The starting design was a nanobody (VHH) modeled against a DUF2007 domain-containing protein from Cytophagales, with its framework and CDR2 on a helical face and CDR3 reaching a neighboring strand.

Target sequence: MDNWQPVFKDSSPVRVEIVKAILEENDIPAVVLNKQESVYKLHGAYEVLVPKNEFLKAINIVKNEITF

Starting nanobody: QVQLQESGGGLVQPGGSLRLSCAASGFTFGDYDMSWVRQAPGEGREWVSYITANGDDIYYADSVKGRFTIARDNVKNTLYLLMDSLKSDDTAVYYCARDPEGSGFFPGNPGELVWGQGTQVTVSS

Numbering is sequential along each chain and follows no antibody scheme. In the binder's framework, W47 lay against target L56, I59 and K63, while R45 and W47 made backbone hydrogen bonds to target N64 and N60, respectively. In CDR2, Y50 rested on target F55, Y59 covered target K52, F55 and L56, and D57 formed a salt bridge with that same K52. In CDR3, D99 paired with target K63, F106 leaned on the same lysine, and F105 met target V7 and K9.

All structures and binding effects here are computational estimates, untested by experiment. Each variant was made from the best design so far and compared with it.

## Variant 1: G104->N

G104->N in CDR3 left predicted affinity about the same and was not kept. The glycine had grazed target P6, whereas the asparagine made a backbone-to-backbone hydrogen bond with target K9 and a hydrogen bond to D10. Binder Y59 also gained contact with target Q5. Exposed hydrogen bonds compete with water, which may explain the lack of benefit.

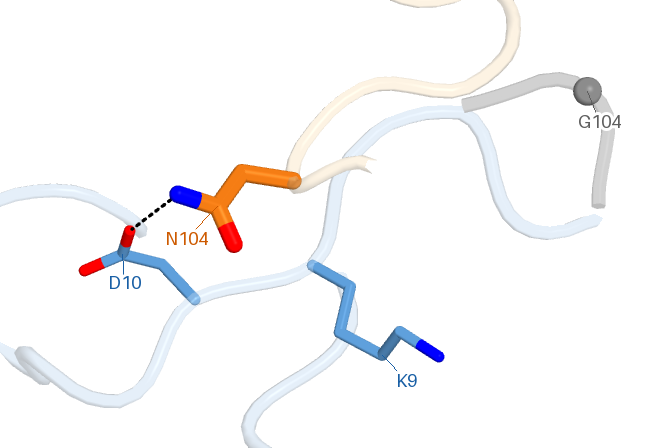
G104->N near target K9 and D10, with the old residue in gray, the new one in orange and target residues in blue. The close-ups each come from a single predicted structure, whose polar contacts are dashed; only those that persist from model to model count as bonds in the text.

## Variant 2: D99->Y

Computed binding went down with D99->Y in CDR3, so the aspartate stayed. It had formed a salt bridge with target K63, which a neutral tyrosine cannot do. That loss is a plausible cause, though the variant could not be placed reliably on the target.

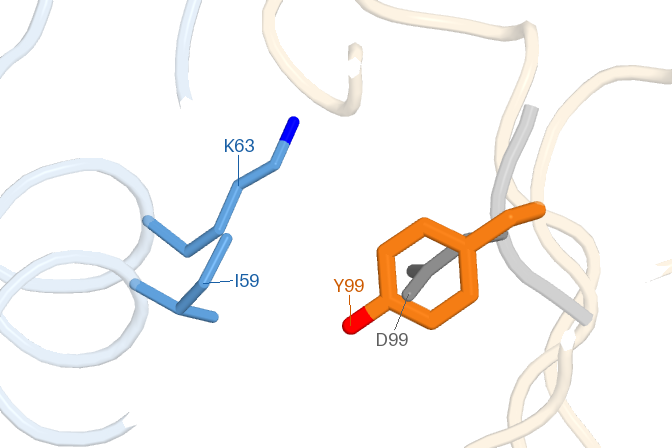
D99->Y with target I59 and K63.

## Variant 3: G102->P, P107->I, L113->M

Together, the CDR3 edits G102->P, P107->I and L113->M made no appreciable difference to predicted affinity and were set aside. Position 102 had no stable contact before or after, I107 lost the proline's light touch on target F8, K9 and D10, and M113 settled against target K63. The binder shifted, and its Y59 gained a hydrogen bond to target Q5. Gains and losses may have canceled.

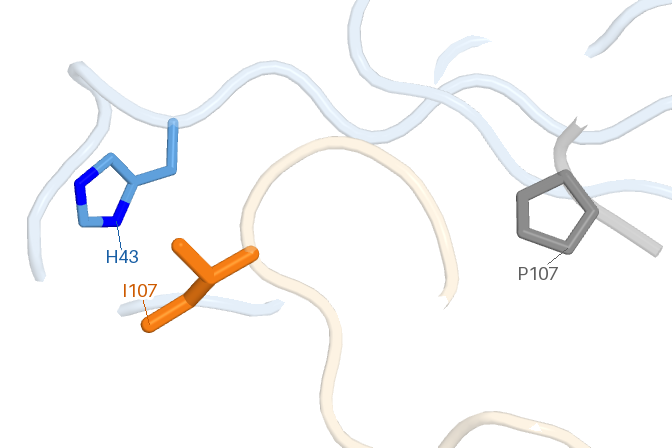
P107->I with target H43.

## Variant 4: Y59->K

Predicted affinity decreased with Y59->K in CDR2, and the edit was dropped. The tyrosine had spanned target K52, F55 and L56, while the lysine variant had no dependable placement. Lysine probably suits this spot poorly because it lacks a broad ring and would bring positive charge near target K52.

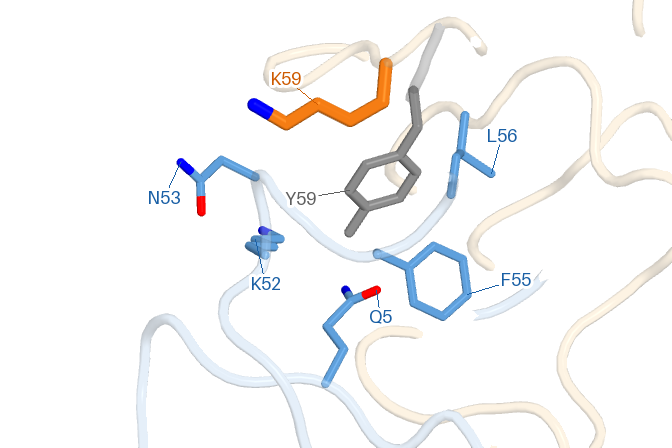
Y59->K among target Q5, K52, F55 and L56.

## Variant 5: S103->G

With S103->G in CDR3, computed binding went up, making this the best design so far. The serine had no consistent contact, but the glycine brushed target P6, V7, I59 and K63, and binder R45 gained a hydrogen bond to the backbone of target K63. Glycine's small size and backbone freedom may have let the loop settle closer.

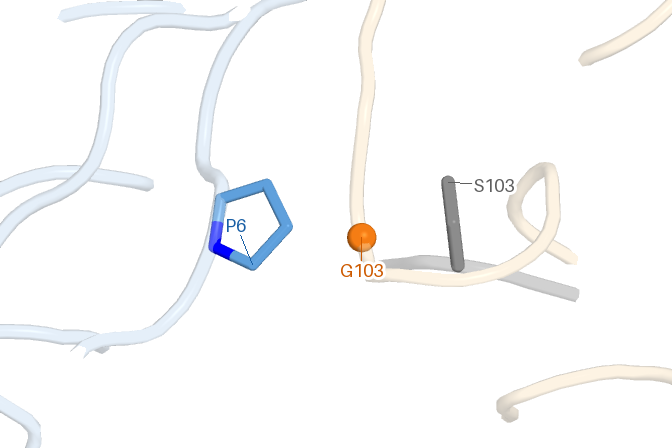
S103->G beside target P6.

## Variant 6: P107->I

On its own, P107->I decreased predicted affinity and was rejected. The proline had lightly touched target K9, D10 and F68, whereas the isoleucine lay against target I59 and K63. The binder moved, and its R45 lost the hydrogen bond to the target K63 backbone. In this background, the new packing apparently did not repay the rearrangement.

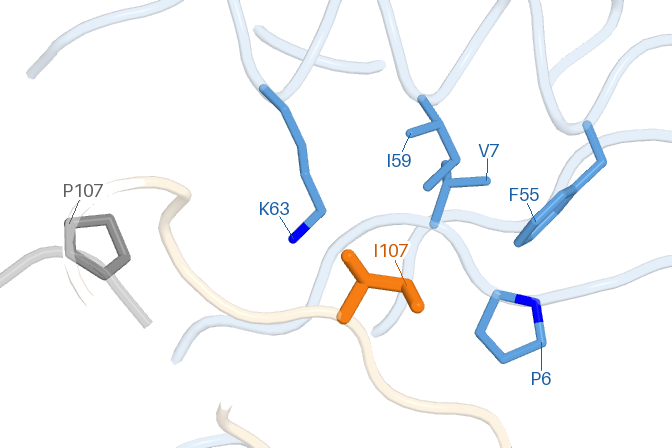
P107->I with target P6, V7, F55, I59 and K63.

## Variant 7: D57->Y, G102->S, F106->R

Combining D57->Y in CDR2 with G102->S and F106->R in CDR3 sent computed binding sharply down, and none was kept. D57 had paired with target K52, while G102 had only skimmed target Q5 and P6, and F106 target K9. Removing the salt bridge is a reasonable suspect, but the new complex was too uncertain to interpret and the edits were not separated.

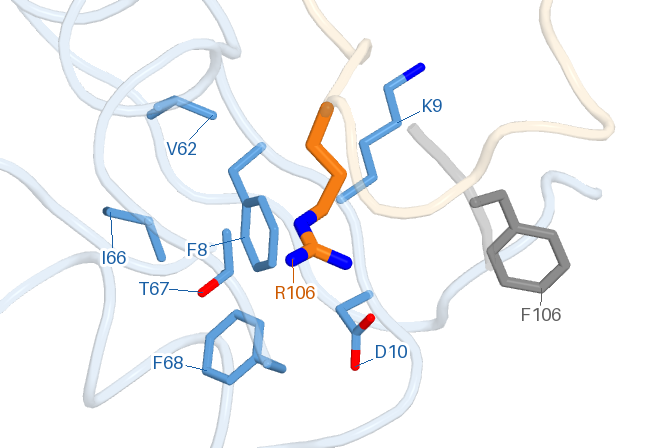
F106->R with target residues including F8, K9, D10 and F68.

## Variant 8: Y50->F, F105->S, F106->M

Y50->F in CDR2, with F105->S and F106->M in CDR3, decreased predicted affinity, so the set was discarded. Y50 had rested on target F55, and the two phenylalanines had made glancing contacts around target K9. The edits removed a hydroxyl and two aromatic rings, but without a trustworthy model of the complex it was unclear which mattered.

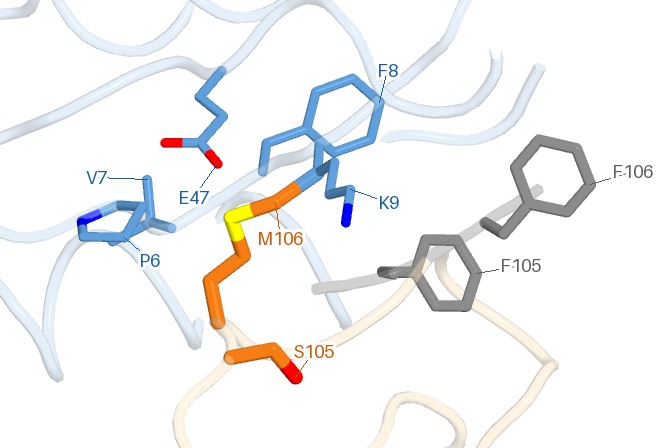
F105->S and F106->M with target P6, V7, F8, K9 and E47.

## Variant 9: E101->L, G104->S, F105->S

Predicted affinity increased with E101->L, G104->S and F105->S, and all three CDR3 edits were carried forward. Where the glutamate had just reached target K9, the leucine nestled against target P6, V7 and K9. S104 lost the glycine's faint contacts, and S105 exchanged the phenylalanine's for a hydrogen bond to target D10. The binder shifted, adding hydrogen bonds from R45 to target N64 and from Y59 to target Q5.

Leucine plausibly suits the strand's nonpolar surface, and serine its polar end, although no single edit can be credited.

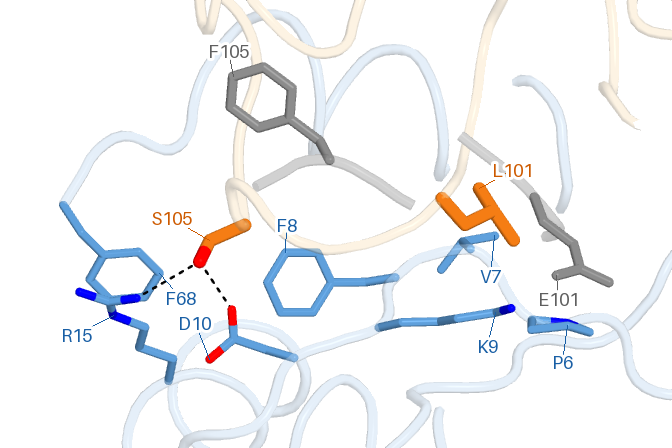
E101->L and F105->S along target P6 through D10, with R15 and F68.

## Variant 10: Y50->N

Y50->N in CDR2 caused a large decrease in predicted affinity, and the tyrosine was retained. Its ring had lain against target F55, whereas the asparagine variant found no convincing position. A short polar amide probably cannot replace that aromatic contact.

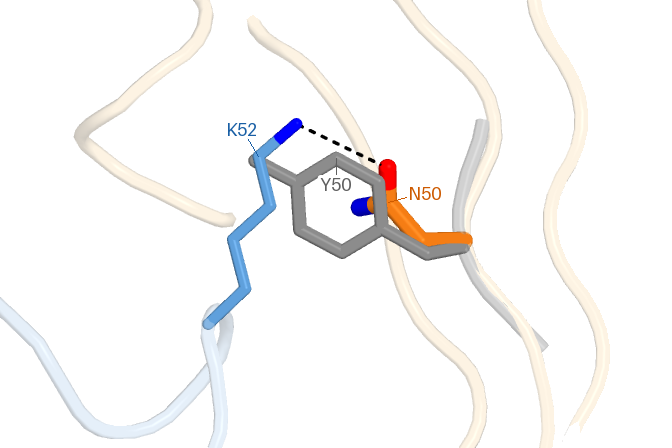
Y50->N with target K52.

## Variant 11: L113->M

Computed binding went up when L113->M in CDR3 was tried alone, and this became the best design so far. The leucine had no lasting contact, while the methionine lightly met target K63. Binder R45 lost its recently gained hydrogen bond to target N64. The flexible methionine may reach the lysine more easily, as variant 3 also suggested, but so faint a contact only partly explains the gain.

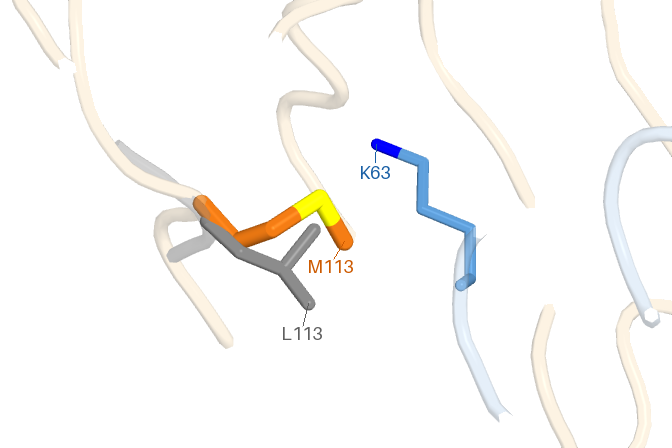
L113->M beside target K63.

## Variant 12: Y50->F, L101->F, S104->D

With Y50->F, L101->F and S104->D, computed binding went down steeply, and the set was dropped. F50 still rested on target F55. F101 met target V7 and F55 but lost the leucine's contacts with target P6 and K9, including the backbone hydrogen bond. S104 had grazed target D10 and R15, and its replacement put a negative charge close to that D10. Binder P100 also lost its backbone hydrogen bond to target K63. Charge repulsion and a poorer fit along the strand could both have contributed.

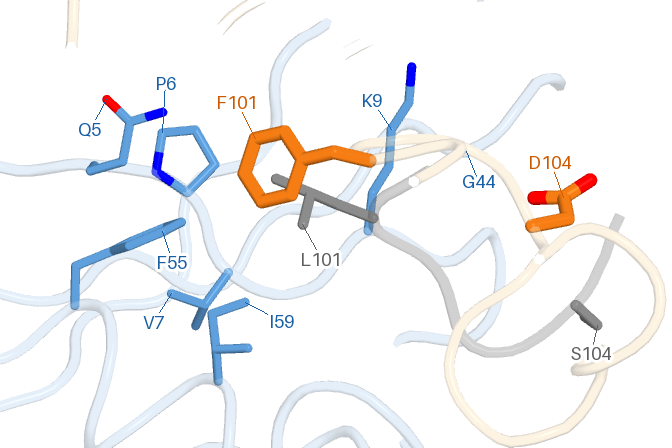
L101->F and S104->D with target residues including P6, V7, K9 and F55.

## Variant 13: G102->N

Predicted affinity held roughly steady with G102->N in CDR3, so the glycine stayed. It had brushed target F8 and K9, and the asparagine brushed only K9. This position seemed to contribute little directly.

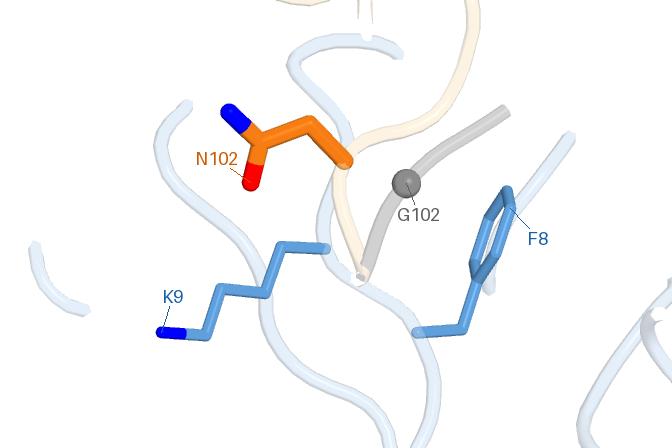
G102->N beside target F8 and K9.

## Variant 14: Y59->Q, S104->T, F106->Y

Y59->Q, S104->T and F106->Y together greatly decreased predicted affinity and were not adopted. Y59 had covered target Q5, K52, F55 and L56, S104 had skimmed target D10 and R15, and F106 had lain against target K9, D10 and S11. The new contacts could not be modeled reliably. Losing the Y59 ring would fit variant 4, though the other edits may share responsibility.

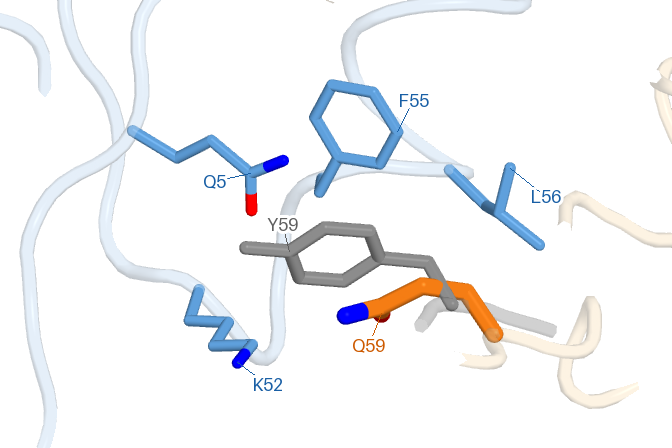
Y59->Q among target Q5, K52, F55 and L56.

## Variant 15: Y50->I, L101->M, G103->L

Computed binding went far down with Y50->I, L101->M and G103->L, which were also discarded. The binder shifted, and I50 met target L56 and I59 in place of F55. M101 gave up the leucine's packing and backbone bond on the strand for slight contact with target I59 and K63. L103 grazed only target K9, where the glycine had also reached F8 and D10, and binder P100 lost its bond to target K63. Hydrophobic character alone was apparently not enough without the matching shapes.

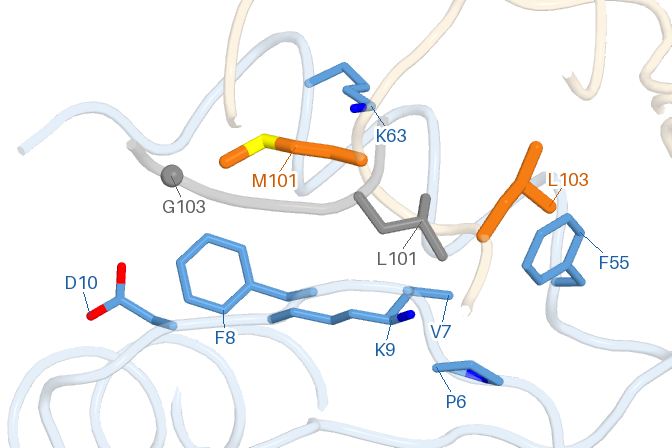
L101->M and G103->L with target P6 through D10, F55 and K63.

## Variant 16: P100->D

P100->D in CDR3 increased predicted affinity and was kept. Both residues made a backbone hydrogen bond to target K63, so the contacts do not explain the gain. Release from proline's backbone constraint, or extra negative charge facing a lysine-bearing surface, might have helped.

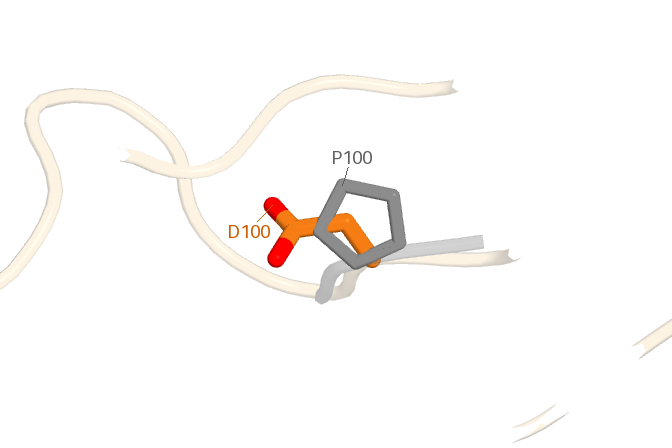
P100->D in the binder's CDR3.

## The resulting design and what the target favors

Variant 16 was the best overall, with predicted affinity far above the start. It carried P100->D, E101->L, S103->G, G104->S, F105->S and L113->M, all in CDR3.

Final nanobody: QVQLQESGGGLVQPGGSLRLSCAASGFTFGDYDMSWVRQAPGEGREWVSYITANGDDIYYADSVKGRFTIARDNVKNTLYLLMDSLKSDDTAVYYCARDDLGGSSFPGNPGEMVWGQGTQVTVSS

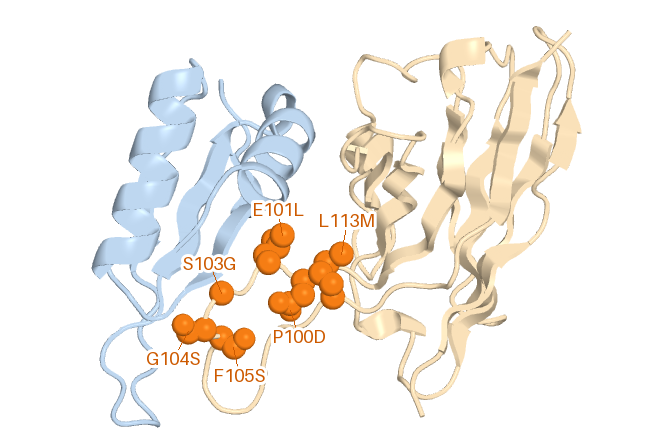
The final complex, with the target in pale blue, the binder in pale orange and side chains that differ from the start as orange spheres.

On the helical face, the predictions favor aromatic packing flanked by acidic residues. Binder Y50 and Y59 covered the area around target F55, while binder D57 and D99 paired with target K52 and K63. Framework R45 and W47 held the same helix but were never varied.

Along the strand, they favor a close-fitting CDR3. Binder L101 lay on target P6, V7 and K9, and both it and G103 bonded backbone to backbone with that K9. Binder S104 hydrogen-bonded to target R15, and F106 rested on target A45. Glycine at 103, aspartate at 100 and methionine at 113 each raised computed binding as single edits, whereas L101, S104 and S105 did so as a group.

The predictions argue against removing the rings at binder positions 50 and 59, giving up the salt bridges, or putting isoleucine at 107. With less certainty, since those edits came in combinations, they also disfavor reshaping L101, adding bulk at 103, and placing an acid at 104 beside target D10.